Designing a minibinder against PtsN

A binder for this site has to cover nonpolar side chains while satisfying the charged and polar groups that lie among them. Burying hydrocarbon is generally favorable, but stripping water from a charge is costly unless a partner takes its place. The target is the bacterial PTS IIA-like nitrogen-regulatory protein PtsN, and the binder is a helical protein of 87 residues.

Target sequence: MIGELMGPNGIILDLEVREKERVLRTLAEGLRADGAVSDVEEFLAHVAQREAQGTTSVGHGLAIPHAKSSAVVRPALAMGRTREEIQEEALDGTRPRLFFMIAVPQGDDSSHLKVLSSLARLVMHQEVREGLLSAKDPEEVRRIISEAEGLISG

Starting binder: MDRRELREFEEDWDDPPDPLFNEALILIRALRRRNHPYRYIRRILREFFERVRRRIGNEEEREQLDELAEFFMNLLSEEFLREARRR

In silico complex, binder last:
Amino acid sequence: MIGELMGPNGIILDLEVREKERVLRTLAEGLRADGAVSDVEEFLAHVAQREAQGTTSVGHGLAIPHAKSSAVVRPALAMGRTREEIQEEALDGTRPRLFFMIAVPQGDDSSHLKVLSSLARLVMHQEVREGLLSAKDPEEVRRIISEAEGLISG
Amino acid sequence: MDRRELREFEEDWDDPPDPLFNEALILIRALRRRNHPYRYIRRILREFFERVRRRIGNEEEREQLDELAEFFMNLLSEEFLREARRR
Repeated sequence: MIGELMGPNGIILDLEVREKERVLRTLAEGLRADGAVSDVEEFLAHVAQREAQGTTSVGHGLAIPHAKSSAVVRPALAMGRTREEIQEEALDGTRPRLFFMIAVPQGDDSSHLKVLSSLARLVMHQEVREGLLSAKDPEEVRRIISEAEGLISG
Repeated sequence: MDRRELREFEEDWDDPPDPLFNEALILIRALRRRNHPYRYIRRILREFFERVRRRIGNEEEREQLDELAEFFMNLLSEEFLREARRR
């Protein structure tokens, strides 16, 4: 269940930054505060290396920055929502407002695929994306994700 | 990308599946840059995922791959509909 990967400091709403790097740093700092990331700079460097292979701004207003890294202690997921679109165009011409940062320990390839596929299954539904964009607080985010996982699993 | 190039691309992909997500994005971008219509890109990407799927022996990983593939099919399908309404 991907909701279990989201710690108390991993859901950050109404980010007022306009630059992707500042969004990524804020999310990585949340993952460090939750104890999942041991070194923010090392993790962000690995995310940047992954991004250099191709943008993770996938479309539908989503970006899914991710990395396997020795700076990650356990699999974790952070979500950020920005007040305004970030200046990075996705495959479908949209610009992202929802960011899902996936952190996975080095060598844990099966967790990486599992988190990516589970997340993709949820966020491909427009009602889930719209709910996350309008959520008032992190508890509503968790409820939306938990309910979506329960319905798709049933 | 033609069939021989796709096979050579797949041969470089005996490694773990996290490169698969990025390679799908790279493939989509390459085809869009050449002005291919989204329905063509969807077909090529489906063929790509089908070839990768055949090399996976673990049923759980196949299901995870299918979910990821469906995400990309949905993404490209909505873009196709959006373009059609604009015309």

The target offers helical surface, including L113, L116, S117, A120, R121 and M124, and loops carrying V58, H60, L91 and D92. Its R50 sits in a helix too, while H66 and K68 lie on a strand. All structures and binding effects described here are computed by a predictive model, and none is measured at the bench. Mutations are always in the binder, and each mutant is compared with the working design, the best one up to that point.

Mutant 1. E78->K, in helix 5, is predicted to be tolerated, with no real gain. The starting binder has no reliably modelled position on PtsN, and reversing this charge does not give it one. The starting sequence remains the working design.

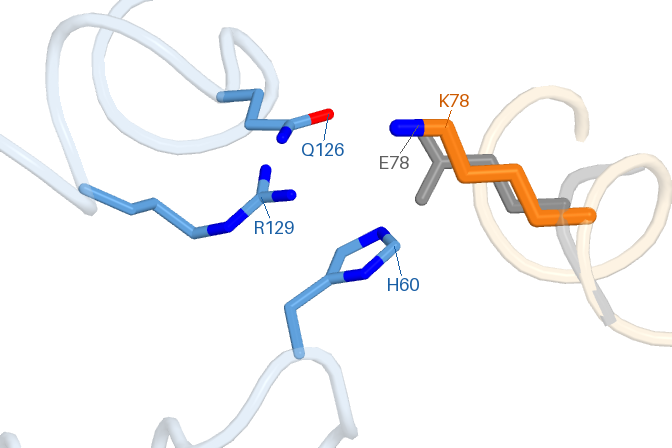
E78->K is shown with target H60, Q126 and R129, the old side chain in gray, the new one in orange and the target residues in blue. In every panel, a dashed line is a polar contact in that particular model; the text counts only contacts that most of the models share.

Mutant 2. F71->R, in helix 4, is predicted to impair binding and is dropped. An aromatic ring gives way to a flexible cation, but neither version docks convincingly, so no contact can account for the result.

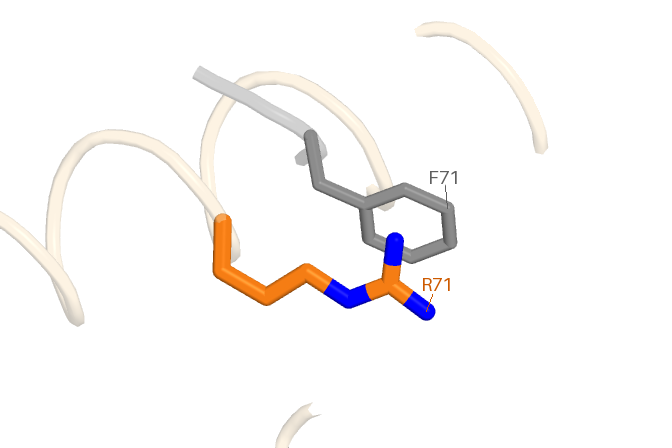
F71->R is shown with the old binder laid onto the new pose and no target residue near enough to draw.

Mutant 3. For L25->Q with I28->E, both in helix 2, the predicted effect is negative. Two hydrophobic side chains become polar, which may remove useful packing surface, although the binder's placement is uncertain before and after. Neither mutation is kept.

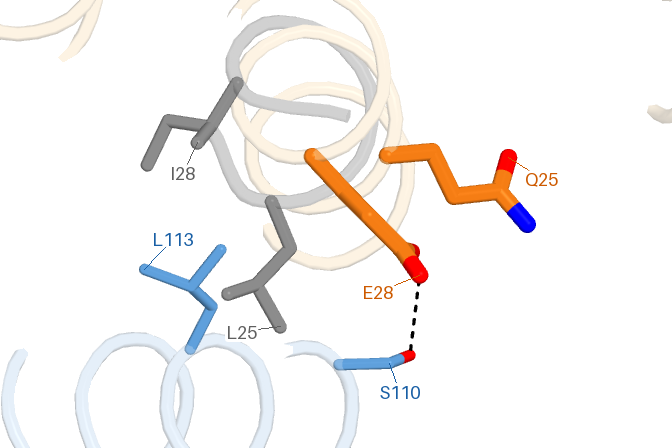
L25->Q and I28->E are shown with target S110 and L113, the old binder superimposed on the new pose.

Mutant 4. Q64->A, in helix 4, is predicted to be neutral. Trimming the side chain to a methyl group leaves the binding mode unresolved, and the working design is unchanged.

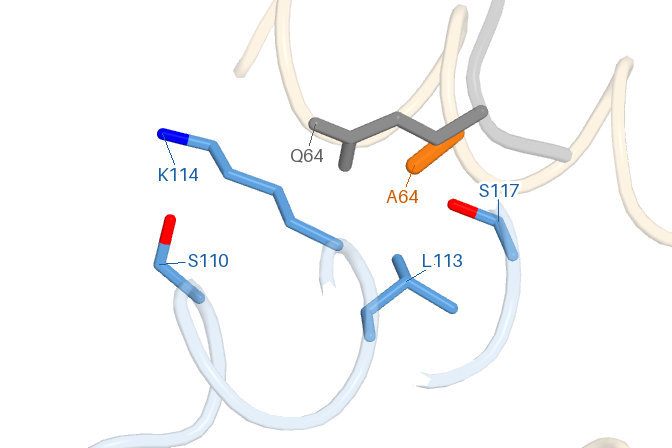
Q64->A is shown with target S110, L113, K114 and S117.

Mutant 5. P17->A in helix 2 and E67->D in helix 4 are together predicted to improve binding. The binder now takes a defined position, with D67 lying against target S117 and R121 and forming a salt bridge to the arginine. A17 has no consistent target contact, but replacing proline restores a backbone NH and might help its helix settle. The two contributions cannot be separated, and both mutations enter the working design.

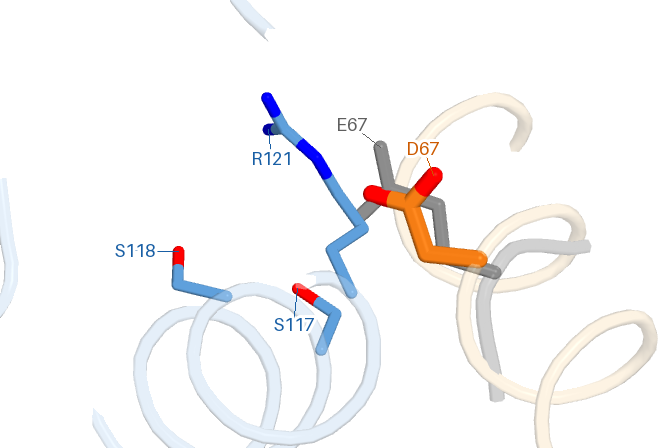
E67->D is shown with target S117, S118 and R121.

Mutant 6. F71->Y is predicted to destabilize the complex. F71 rests against target V58, A120 and M124, a nonpolar patch spanning loop and helix, whereas the tyrosine mutant cannot be placed reliably. The only addition is a hydroxyl, which suggests that the patch lacks either room or a hydrogen-bond partner for it. F71 stays.

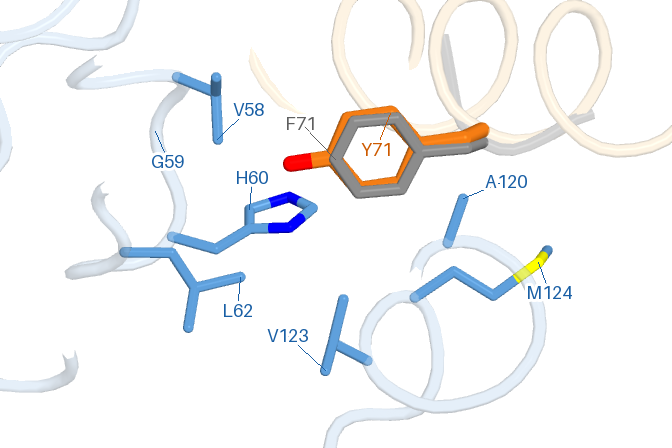
F71->Y is shown with target residues including V58, H60, A120 and M124.

Mutant 7. With N74->M and L75->S in helix 4, the mutant is expected to be a weaker binder. N74 hydrogen-bonds to target H60 and touches M124, while L75 covers the target loop at V58, G59 and H60. After the mutations, the docking becomes uncertain. Methionine lacks the amide and serine offers little nonpolar surface, so either loss could be responsible. Both are discarded.

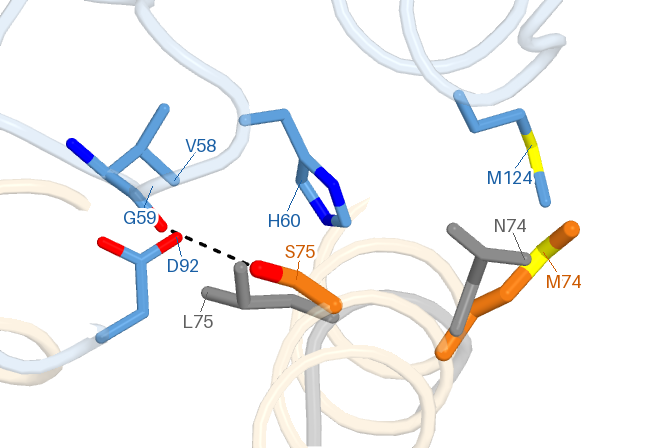
N74->M and L75->S are shown with target V58, G59, H60, D92 and M124.

Mutant 8. F21->V, in helix 2, is predicted to be tolerated. The ring reaches target V58, I64, H66 and L116, while valine reaches only L116. Since so much lost contact makes little difference, a large ring here seems dispensable at this stage. With nothing gained, the working design retains F21.

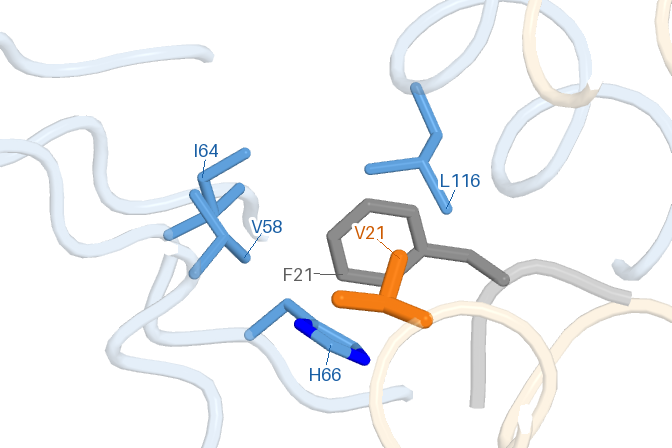
F21->V is shown with target V58, I64, H66 and L116.

Mutant 9. N22->D, in helix 2, is predicted to be strongly advantageous. Asparagine hydrogen-bonds to target R50 and H66. Aspartate, nearly identical in shape, keeps the bond to H66 and forms a salt bridge with R50. The large gain probably comes from adding a complementary charge where the geometry already fits. D22 is carried forward.

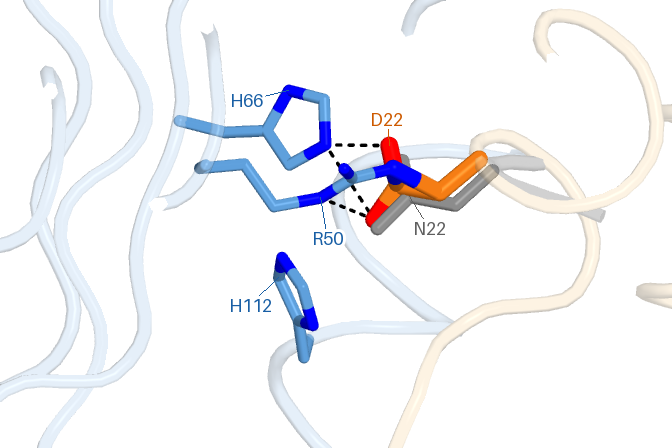
N22->D is shown with target R50, H66 and H112.

Mutant 10. L25->M in helix 2, combined with Q64->N in helix 4, is predicted to be damaging. Methionine touches target V58 as leucine does. N64 keeps target L113 and S117, loses K114 and adds a hydrogen bond to S117. Elsewhere, binder E60 gains a salt bridge to target K114, and binder D18 moves against target D109. That meeting of acids may be costly, but the contacts give no clear explanation. The pair is rejected.

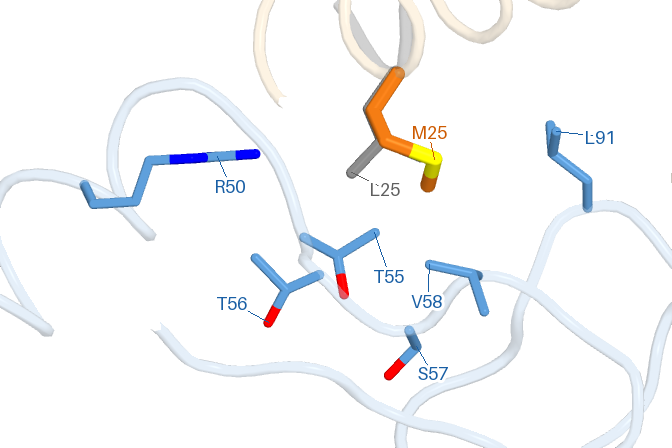
L25->M is shown with target residues including R50, T56, V58 and L91.

Mutant 11. The predicted effect of E70->W, in helix 4, is negative. Tryptophan keeps the contact with target M124 and adds H125, but other contacts shift. Binder L75 trades target H60 and D92 for V58, binder F80 gains H60 and M124, and binder F21 loses V58. The bulky ring may disturb the fit of the surrounding interface, and E70 is retained.

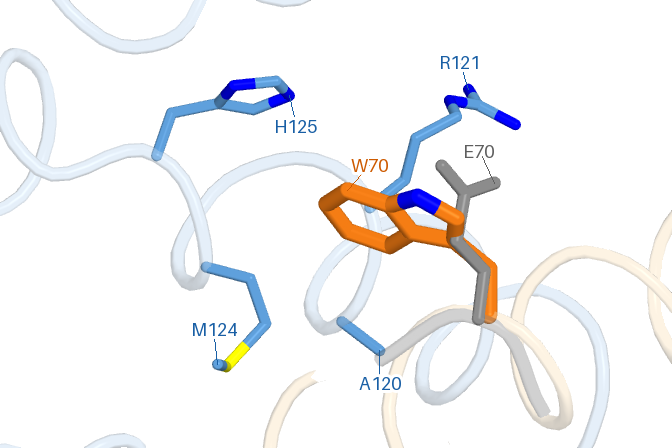
E70->W is shown with target A120, R121, M124 and H125.

Mutant 12. D67->E with L68->V, neighbors in helix 4, is predicted to impair binding severely. E67 preserves the contacts with target S117 and R121, salt bridge included. V68 keeps target S117 but loses L116, and binder D18 again meets target D109. These modest changes do not readily explain so large a loss. Valine's low helix propensity or glutamate's extra length could contribute, and neither mutation is adopted.

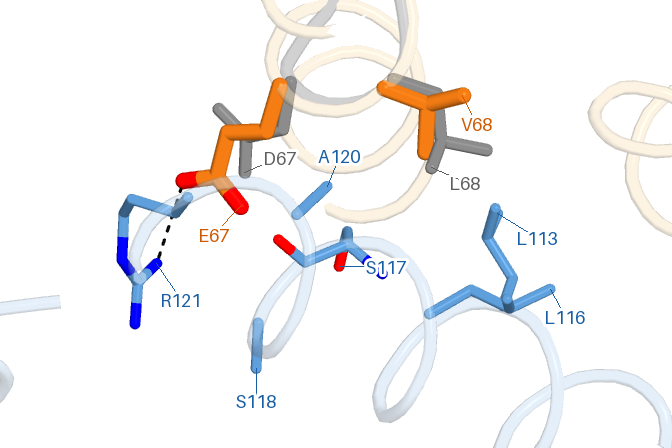
D67->E and L68->V are shown with target residues including L116, S117 and R121.

Mutant 13. R29->G in helix 2 and F71->N in helix 4 are expected to give a much weaker binder. In the working design, R29 leans on target L91 and F71 covers V58, A120 and M124. The mutant has no dependable placement. Glycine may loosen the helix, and a small amide is a poor substitute for a phenyl ring. The result agrees with the other F71 mutants, though it cannot be assigned to that position alone. Both mutations are dropped.

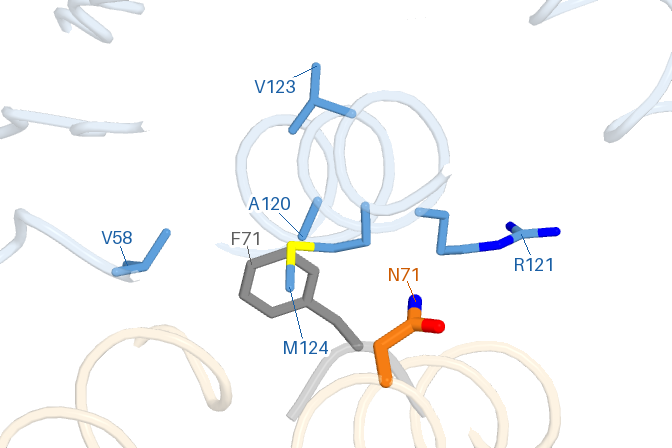
F71->N is shown with target V58, A120, R121, V123 and M124.

Mutant 14. D18->E in helix 2, with F48->L in helix 3, is predicted to stabilize the complex. D18 only grazes target K68, whereas the longer glutamate forms a salt bridge with it and a hydrogen bond to target H112. E18 also lies against the like-charged target D109, a possible cost, and binder L75 gains contact with target V58. Position 48 has no lasting target contact with either side chain. The extra reach of E18 is a plausible explanation, but an effect of L48 within the binder cannot be excluded. Both join the working design.

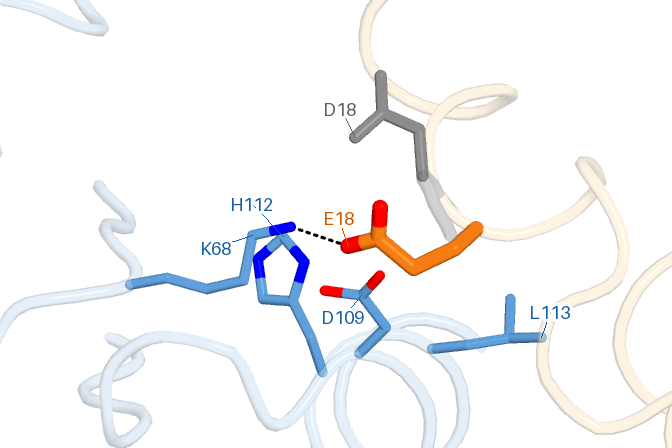
D18->E is shown with target K68, D109, H112 and L113, the old binder laid onto the new pose.

Mutant 15. L68->F is predicted to be damaging. In the working design, this helix 4 leucine touches only target S117, and phenylalanine adds L113 and L116. Meanwhile, binder F21 loses target H66 and binder N74 loses target M124. The larger ring may gain its local contacts by displacing other parts of the binder. L68 stays.

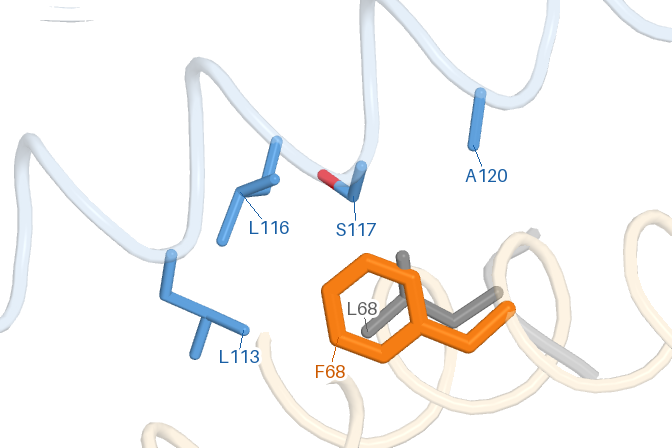
L68->F is shown with target L113, L116, S117 and A120.

Mutant 16. E61->D and N74->R, both in helix 4, are predicted to destabilize the complex. Either acid at position 61 merely brushes target L113. R74 still touches target M124 but loses the hydrogen bond to H60, while binder Q64 gains contact with target K114. The lost bond is a reasonable suspect, consistent with mutant 7, although N74 is never changed alone. The pair is not kept.

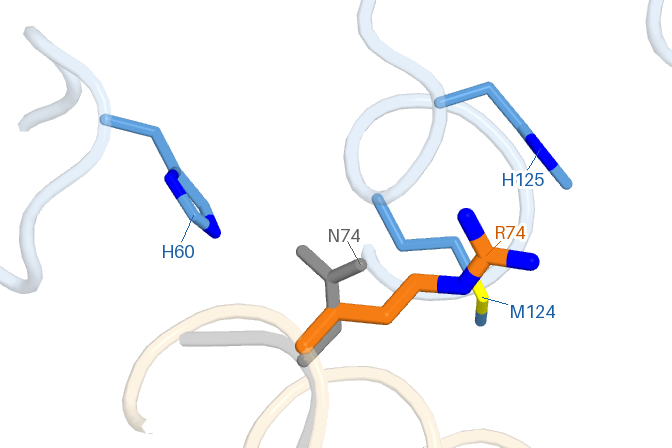
N74->R is shown with target H60, M124 and H125.

The best design overall is mutant 14, which carries P17->A, D18->E, N22->D, F48->L and E67->D. Its interface is modelled with confidence, and it is expected to be a much stronger binder than the starting sequence.

Final binder: MDRRELREFEEDWDDPAEPLFDEALILIRALRRRNHPYRYIRRILRELFERVRRRIGNEEEREQLDDLAEFFMNLLSEEFLREARRR

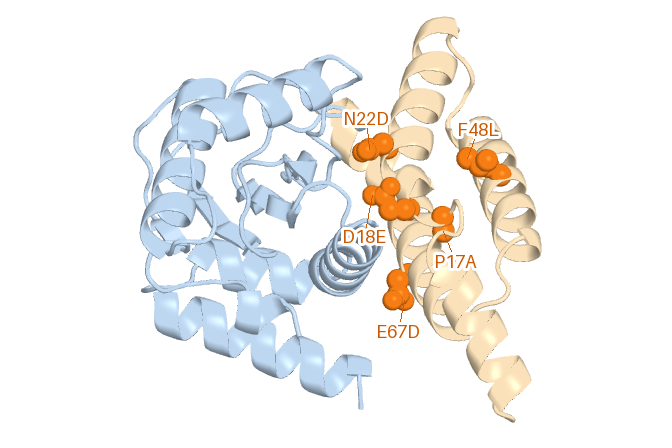
The whole final complex is shown with the target in pale blue, the binder in pale orange and the side chains that differ from the start as orange spheres.

Against PtsN, the predictions favor nonpolar packing from helices 2 and 4, supported by well-placed acids. The clearest preference is for aspartate at binder position 22, facing target R50 and H66. Glutamate at 18, reaching target K68 and H112, and aspartate at 67, beside target S117 and R121, are also favored, though each arrives with a second mutation and the D67 salt bridge is absent from the final model.

For packing, the predictions favor phenylalanine at binder position 71, against target V58, A120 and M124, and leucine at 68, against S117. Paired mutations also support leucine at 75 over the target's V58 to H60 loop and asparagine at 74 as a partner for H60. In the final model, binder L25 meets target V58, and binder I28 and R29 meet target L91. The predictions argue against polar replacements at 71 and bulky aromatics at 68 or 70, where extra local contacts come with losses elsewhere in the interface.